A phenylalanine sits one place from the end of our target chain, in a loop just past a short helix, with a large aromatic ring to offer a partner. The chain is the sporulation protein YabP from Eubacteriales, or possibly one domain of it, and the binder is a nanobody. Every structure and outcome here is a computed prediction, with no laboratory measurement behind it.

Target sequence: MEDRIMKNHKISLFNRGSGSISGVREVISFDLNEIILDTEQGLLMIHGEDLHVTRLTVEKGEVEIEGVVDSFVYSDSGPGKGEKGGIMRRLFR

Starting nanobody: QVQLVESGGGLVQAGDSLRLSCAASGLDISDAIVGWFRQAPGREREFVASIFWAEGRKYGTDSVKGRFAISRDNAKNTMYLQMNSLKPEDTAVYYCAAKVGLRSPSEPAYWGQGTQVTVSS

Backbone model:
Amino acid sequence: MEDRIMKNHKISLFNRGSGSISGVREVISFDLNEIILDTEQGLLMIHGEDLHVTRLTVEKGEVEIEGVVDSFVYSDSGPGKGEKGGIMRRLFR
Amino acid sequence: QVQLVESGGGLVQAGDSLRLSCAASGLDISDAIVGWFRQAPGREREFVASIFWAEGRKYGTDSVKGRFAISRDNAKNTMYLQMNSLKPEDTAVYYCAAKVGLRSPSEPAYWGQGTQVTVSS
């Protein structure tokens, strides 16, 4: 039996301004308008304004953000096939 | 000067394999995400596969899952795309790309010139 290697992925958002994300494997990129995370549940794009990563605890897979959050959009190999391509196309633009 | 140079494209039959190479020079890719995109005539450029250079974690689009494998050779600053069980719909110009500098995400990624892959039935 394989050891536990997958962490729970949660998003907590307070007042659209303070967010905590767990189950994060890596922060792929960020700027004031978008943050792209590699999570246990797939690639996650966060859109907003004045976005900042305020804490990154790599060993716990936790990320804290601040700003004004507009949306959370997942892109993975399943639903939204075009979504995954869209996120990668934006990242590599 | 930064360069990404693709090679390994060509004309093959359906079911054949090809291995594409992308050699990087003039760029520190040690903390980059590097990958392959393709563009068929009349279609938008689409993501194929990528690898985080330092950690080695891979992503790949569903249409190539199980058939294409991305890899890297740190000593040569070269990444590869092994393409097996090729299909006519895989026909495209294949581009390699590198994204560095997470602190400056608005800067463009670096792109190669592209290599043609043609798969006949």

Residues are numbered sequentially along each chain, without an antibody numbering scheme. Each step mutates the reference, meaning the best nanobody so far. Our first reference is the starting design, which has no reliable placement on the target.

Q: What does I33M+L102Y, in CDR1 and CDR3, do to the starting design?

A: Predicted affinity stays about the same. The nanobody has no dependable position before or after, so there are no contacts to interpret. The reference stands.

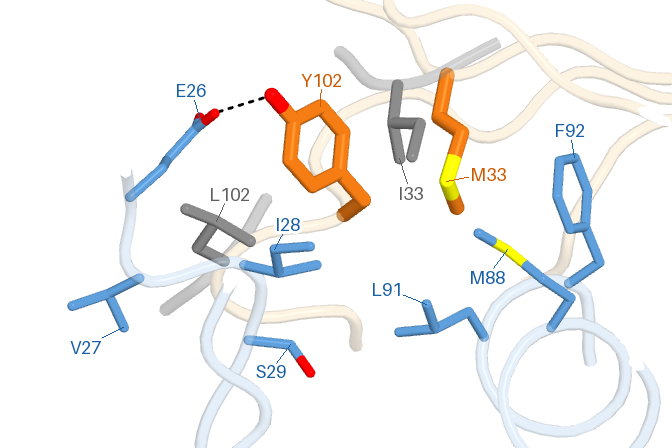
I33M+L102Y is shown near target Ile28, Met88 and Phe92, with old side chains gray, new ones orange and target residues blue. Only one of the repeated predictions is pictured each time, with dashes for its possible hydrogen bonds; the description keeps to bonds found in a majority of the models.

Q: How about F52D+Y59F in CDR2, with P108N in CDR3?

A: This variant is predicted to bind more weakly, and we drop it. It too lacks a trustworthy placement, so contacts cannot tell us why.

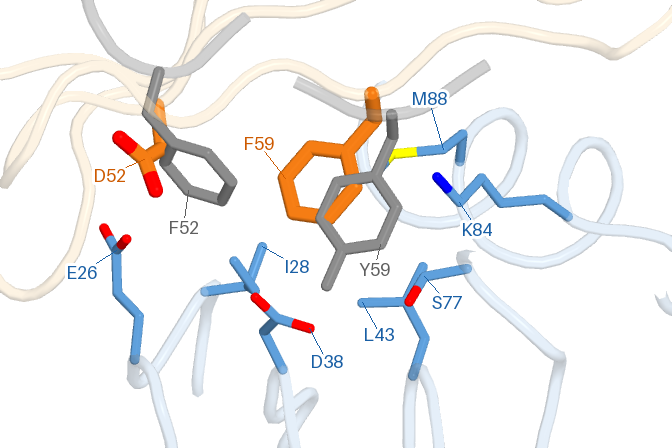
F52D+Y59F is shown with target Glu26, Ile28, Asp38 and Leu43.

Q: What happens with K99R+G101L+S104P, all in CDR3?

A: The step is predicted to improve binding and gives us a new reference. A credible complex emerges: binder Arg99 lies against target Phe92, Leu101 meets target Ile28, and Pro104 grazes target Phe30. Added nonpolar surface plausibly helps the loop settle, though the mutations share the credit.

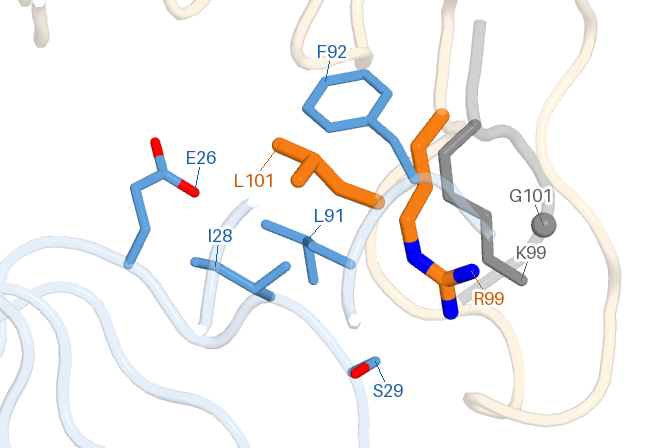
K99R+G101L is shown with target Ile28, Leu91 and Phe92.

Q: What if we make P105I alone, in the same loop?

A: Predicted affinity rises, and we keep the mutation. The proline lay along target Ser29, Phe30, Asp31 and Glu34, a largely polar stretch. Isoleucine reaches target Ile36, Arg90 and Leu91 instead. Its branched hydrocarbon probably suits this greasier spot between strand and helix, and here the gain belongs to a single mutation.

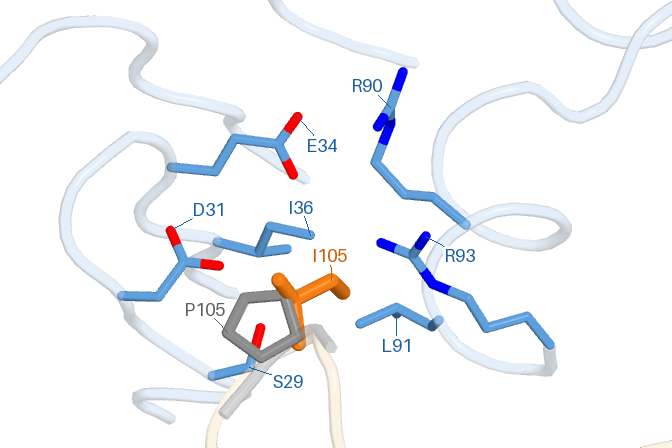
P105I is shown with target Asp31, Ile36, Arg90 and Leu91.

Q: Where does I33M+A54R+S106Y, one mutation in each CDR, take us?

A: The result is expected to be a stronger binder and becomes the reference. Binder Met33 touches target Met88 and Phe92 just as isoleucine did, position 54 still has no lasting partner, and Tyr106 gains only a faint contact with target Arg93.

Elsewhere, binder Ser50 eases away from target Met88, while framework Phe37 gains target Met88 and Arg89, and framework Phe47 gains target Gly85. A better seating of the framework may explain more than the mutated side chains do.

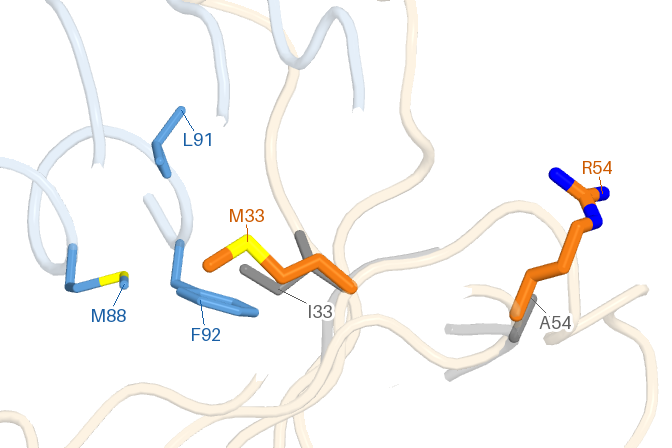
I33M+A54R is shown with target Met88, Leu91 and Phe92.

Q: What comes of V34L+G35N in CDR1, plus S50I in CDR2?

A: It is predicted to bind far worse, so the reference stays. Leu34 loses the valine's slight contact with target Phe92, while Asn35 and Ile50 press on target Phe92 and Met88 respectively, which their smaller predecessors only brushed. Meanwhile, binder Met33 shifts toward target Ile28 and Leu91, and both it and framework Phe37 lose target Met88. The extra bulk may push the helix out of place.

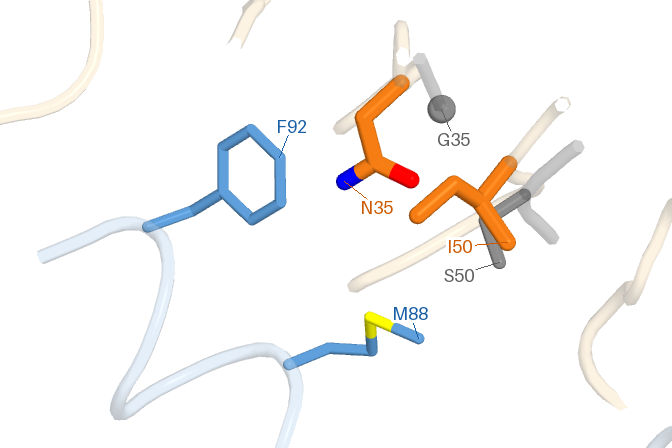
G35N+S50I is shown with target Met88 and Phe92.

Q: And G35A+Y59K+A97L, spread over the three CDRs?

A: Predicted affinity falls steeply, the complex becomes uncertain, and we discard the variant. In the reference, binder Gly35 and Ala97 sit by target Phe92, where larger residues may not fit. Binder Tyr59 hydrogen-bonds to target Asp38 and the Leu43 backbone while resting against Gly42, Leu43 and Met88, a combination lysine would struggle to reproduce. Either change in chemistry could be responsible.

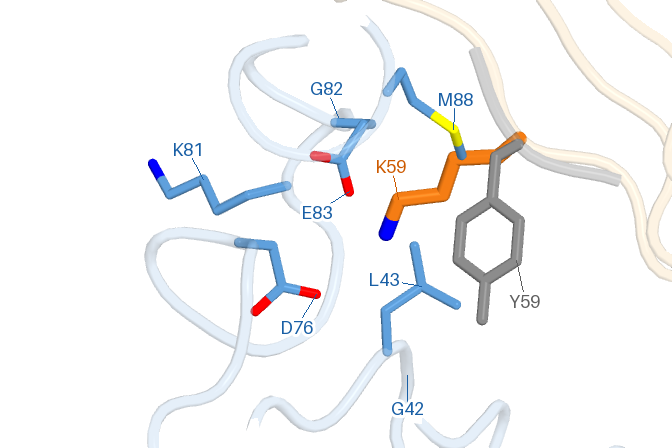
Y59K, laid onto the earlier design's pose, is shown with target Gly42, Leu43 and Met88.

Q: How does M33F+R57V+L101H, again touching every CDR, compare?

A: We get what is expected to be a much weaker binder, and set it aside. Phe33 keeps target Phe92 but trades Met88 for Ile28. Binder Arg57, despite sitting near the like charge of target Arg25, made a salt bridge to target Asp38 and a hydrogen bond to the Thr39 backbone; valine makes neither. His101 only skims target Val27, where leucine covered Glu26 and Ile28. New contacts from binder Ser50 and Phe52 apparently cannot compensate.

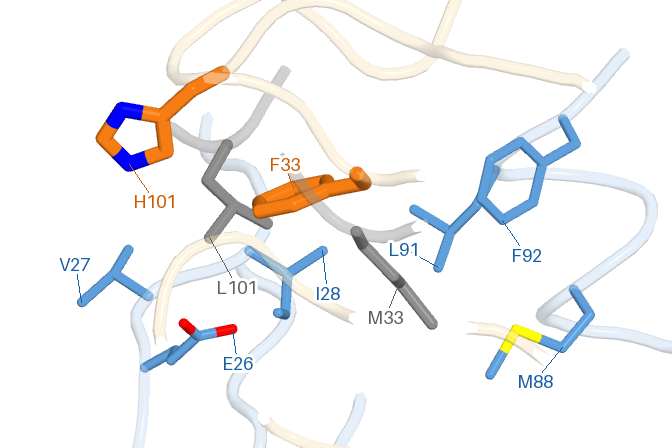
M33F+L101H is shown with target Glu26, Ile28, Met88 and Phe92.

Q: What about M33Y in CDR1, with A98M+I105N in CDR3?

A: The step is predicted to impair binding severely and is not kept. The variant cannot be placed reliably, so we reason from the reference. Tyrosine and methionine add bulk beside target Phe92, and polar asparagine replaces the isoleucine lying against target Arg90 and Leu91. Crowding and lost nonpolar contact are both plausible.

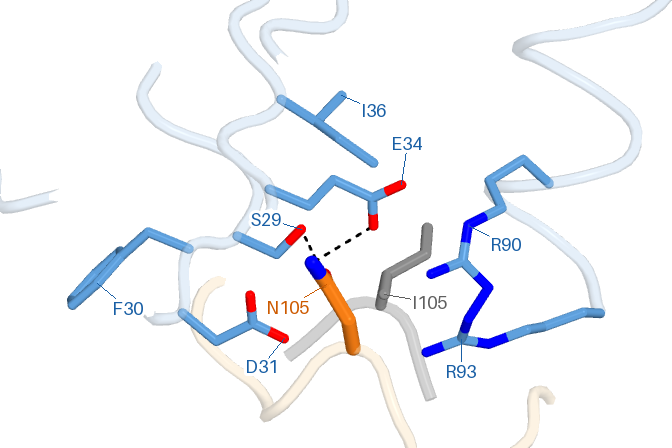
I105N is shown with target Ile36, Arg90 and neighboring residues.

Q: What follows from E55I in CDR2 and I105S in CDR3?

A: The pair is predicted to bind much more weakly, leaving the reference unchanged. Ile55 touches target Arg25 without the glutamate's salt bridge, though it also removes a like charge near target Glu26. Ser105 hydrogen-bonds to target Phe30 and Asp31 but gives up Arg90 and Leu91, and binder Arg99 and Leu102 lose nonpolar contacts too. Given what P105I showed, losing the isoleucine is a reasonable suspect.

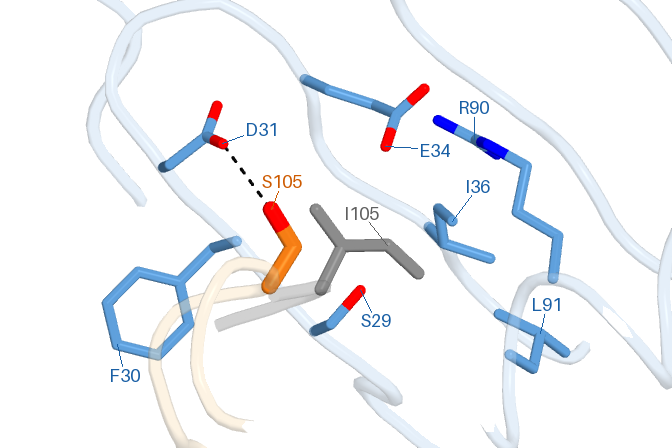
I105S is shown with target Phe30, Asp31, Arg90 and Leu91.

Q: What is the effect of A32S+V34F in CDR1?

A: This design is predicted to bind more tightly and takes over as the reference. Position 32 still makes no regular target contact, and Phe34 touches target Phe92 as lightly as valine did. Binder Met33 gains target Leu91, perhaps through a shift in the loop, but the contacts explain little here.

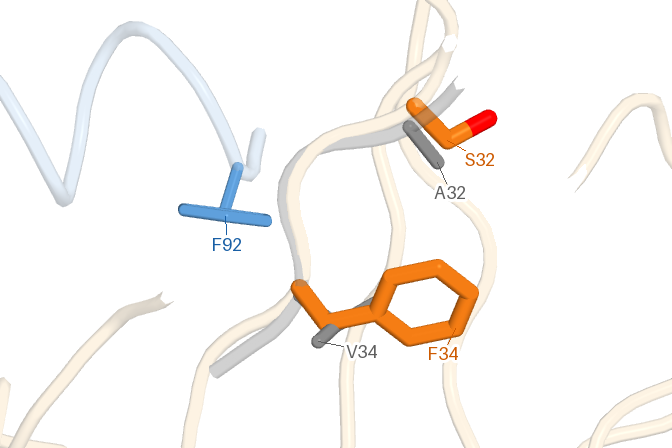
A32S+V34F is shown with target Phe92.

Q: How does CDR3 take L102S+Y106N?

A: Predicted affinity is essentially unchanged, and we stay with the reference. Ser102 keeps the backbone hydrogen bond to target Ile28 and replaces leucine's nonpolar contact with Val27 by hydrogen bonding. Asn106, like tyrosine, bonds to target Arg93. Binder Arg103 gains a backbone bond to target Phe30, while Tyr59 loses its bond to target Leu43. Backbone pairing along this strand may explain the tolerance for a different side chain.

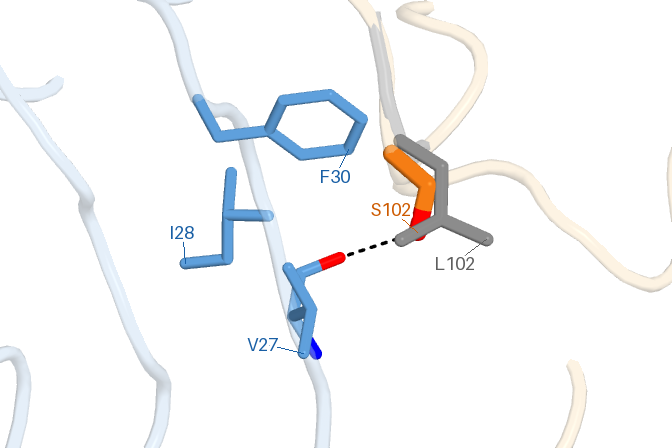
L102S is shown with target Val27, Ile28 and Phe30.

Q: Suppose we combine Y59H in CDR2 with L102V+I105K+E107D in CDR3?

A: That is predicted to bind much worse, and we leave it behind. His59 stays against target Leu43 and Met88 but lacks the tyrosine's hydrogen bonds. Lys105 leaves target Ile36, Arg90 and Leu91 for Asp31. Val102 keeps its backbone bond to target Ile28 but loses Val27, and Asp107 lets go of a marginal contact with target Arg93. The losses at binder positions 59 and 105 look the likeliest causes.

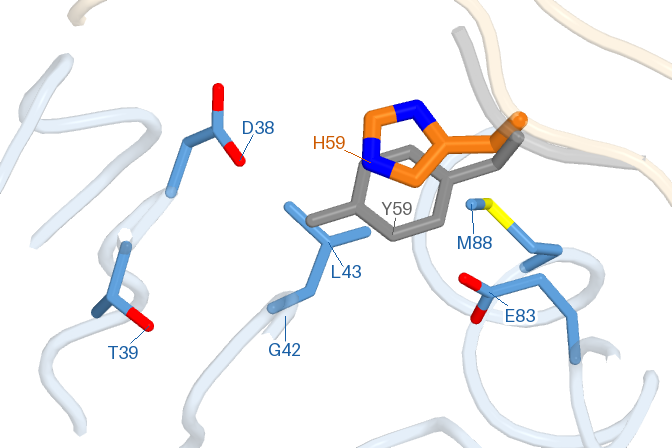
Y59H is shown with target Asp38, Leu43, Glu83 and Met88.

Q: What do F52Y+E55D+Y59D in CDR2 and A109R in CDR3 bring?

A: They bring a large fall in predicted affinity, with no dependable complex, and are rejected. In the reference, binder Phe52, Glu55 and Tyr59 face a surface carrying target Glu26 and Asp38, so aspartate in place of Tyr59 could be repelled. Arginine may also crowd the spot where binder Ala109 meets target Phe92 and pairs with the Arg93 backbone.

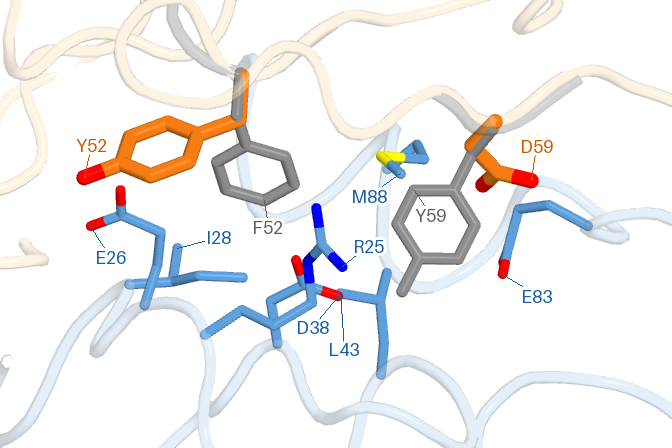
F52Y+Y59D, laid onto the earlier design's pose, is shown with target Glu26, Ile28, Asp38 and Leu43.

Q: How does S50Q+Y59K, within CDR2, fare?

A: It is expected to be a weaker binder, so the reference holds. Gln50 adds target Phe92 to the serine's contact with Met88. Lys59 retains only target Met88, forming no salt bridge with Asp38, and binder Met33, Phe47 and Glu55 lose contacts as well. A positive charge seems a poor substitute for tyrosine's ring and hydroxyl, although glutamine may contribute.

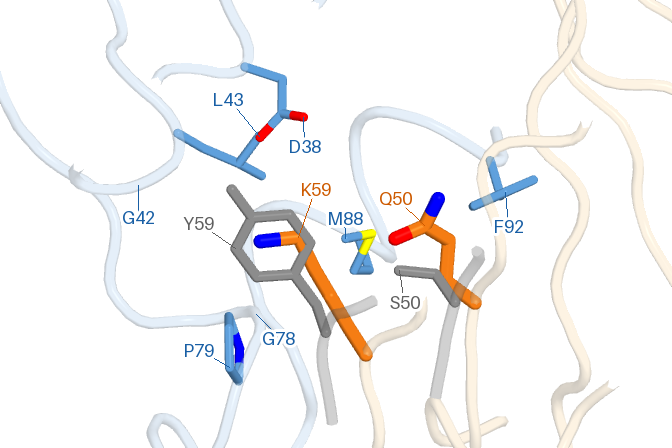
S50Q+Y59K is shown with target Asp38, Leu43, Met88 and Phe92.

Q: What happens with F52W in CDR2 and P108A in CDR3?

A: Predicted affinity falls sharply, and neither mutation is kept. Ala108 brushes target Arg93 as proline did. Trp52 keeps target Ile28 and Asp38 but exchanges Glu26 for Leu43. Binder Tyr59 loses close contact with target Asp38 and Gly42, and Glu55 loses its salt bridge, suggesting that the larger ring displaces its neighbors.

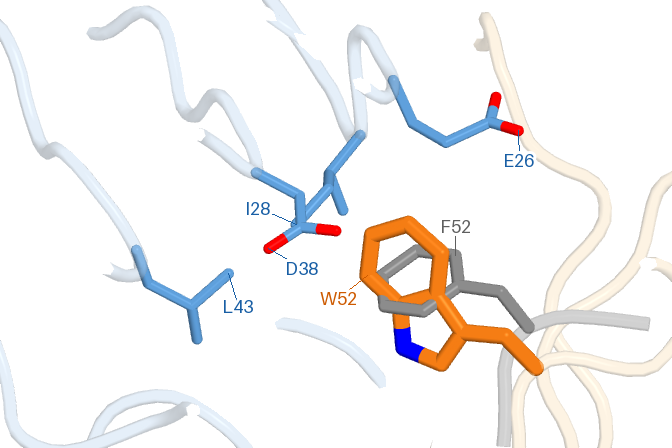
F52W is shown with target Glu26, Ile28, Asp38 and Leu43.

Q: And F52I+E55I in CDR2, with V100R+P108M in CDR3?

A: This combination is predicted to bind better and becomes the reference. Ile52 meets target Glu26, Ile28 and Asp38 with less bulk than phenylalanine. Ile55 stays against target Arg25 and Glu26, giving up the salt bridge but also the repulsion from Glu26 and Asp38. Arg100 newly grazes target Ile28, and Met108 lies more fully against target Arg93 than proline did. No mutation is isolated, but E55I's presence here suggests that I105S drove the earlier predicted loss.

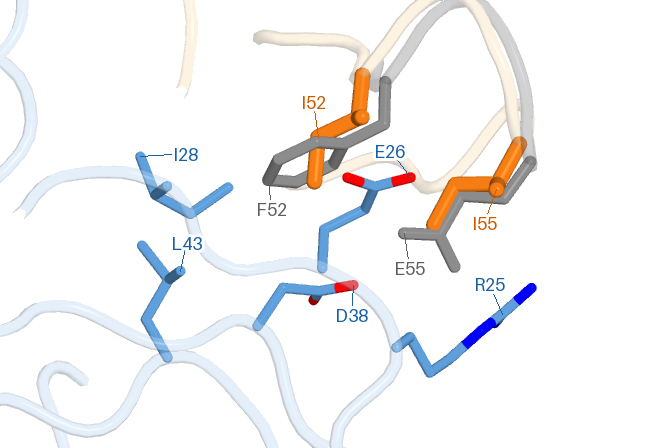
F52I+E55I is shown with target Arg25, Glu26, Ile28 and Asp38.

That design is the best overall, with a confidently modelled interface and far tighter predicted binding than the start. It carries A32S+I33M+V34F+F52I+A54R+E55I+K99R+V100R+G101L+S104P+P105I+S106Y+P108M.

Final nanobody: QVQLVESGGGLVQAGDSLRLSCAASGLDISDSMFGWFRQAPGREREFVASIIWRIGRKYGTDSVKGRFAISRDNAKNTMYLQMNSLKPEDTAVYYCAARRLLRPIYEMAYWGQGTQVTVSS

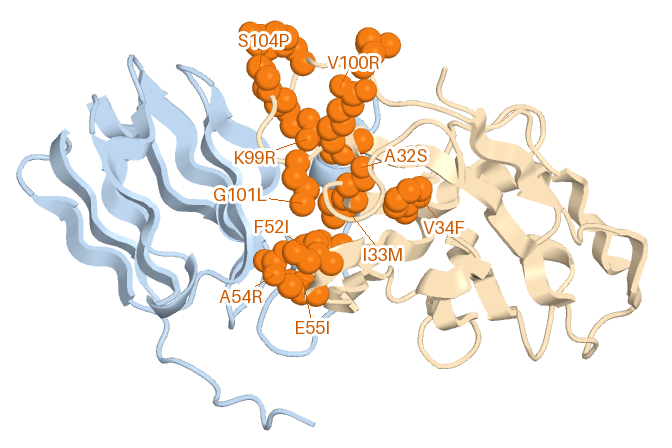
The final complex is shown with the target pale blue, the binder pale orange and side chains that differ from the start as orange spheres.

So what does this target want? The predictions favor a nonpolar cradle for target Met88 and Phe92, built from binder Met33, Ala97, Ala109, the stem of Arg99 and framework Phe37, Phe47 and Trp111. They favor binder Leu101 against target Ile28, backbone pairing from positions 102 and 103 along the target strand, and, with the most direct evidence, hydrophobic Ile105 against target Ile36, Arg90 and Leu91.

On the acidic patch, they favor binder Tyr59 for its ring and hydrogen bonds, Arg57 paired with target Asp38, and Arg54, which pairs with target Glu26 in the final model. Moderate nonpolar side chains suit binder positions 52 and 55.

The things to avoid are inferred from combined mutations: extra bulk at binder positions 35, 50, 97, 98 and 109, aromatic rings at 33, anything larger than phenylalanine at 52, polar or charged residues at 105, and any replacement of Tyr59.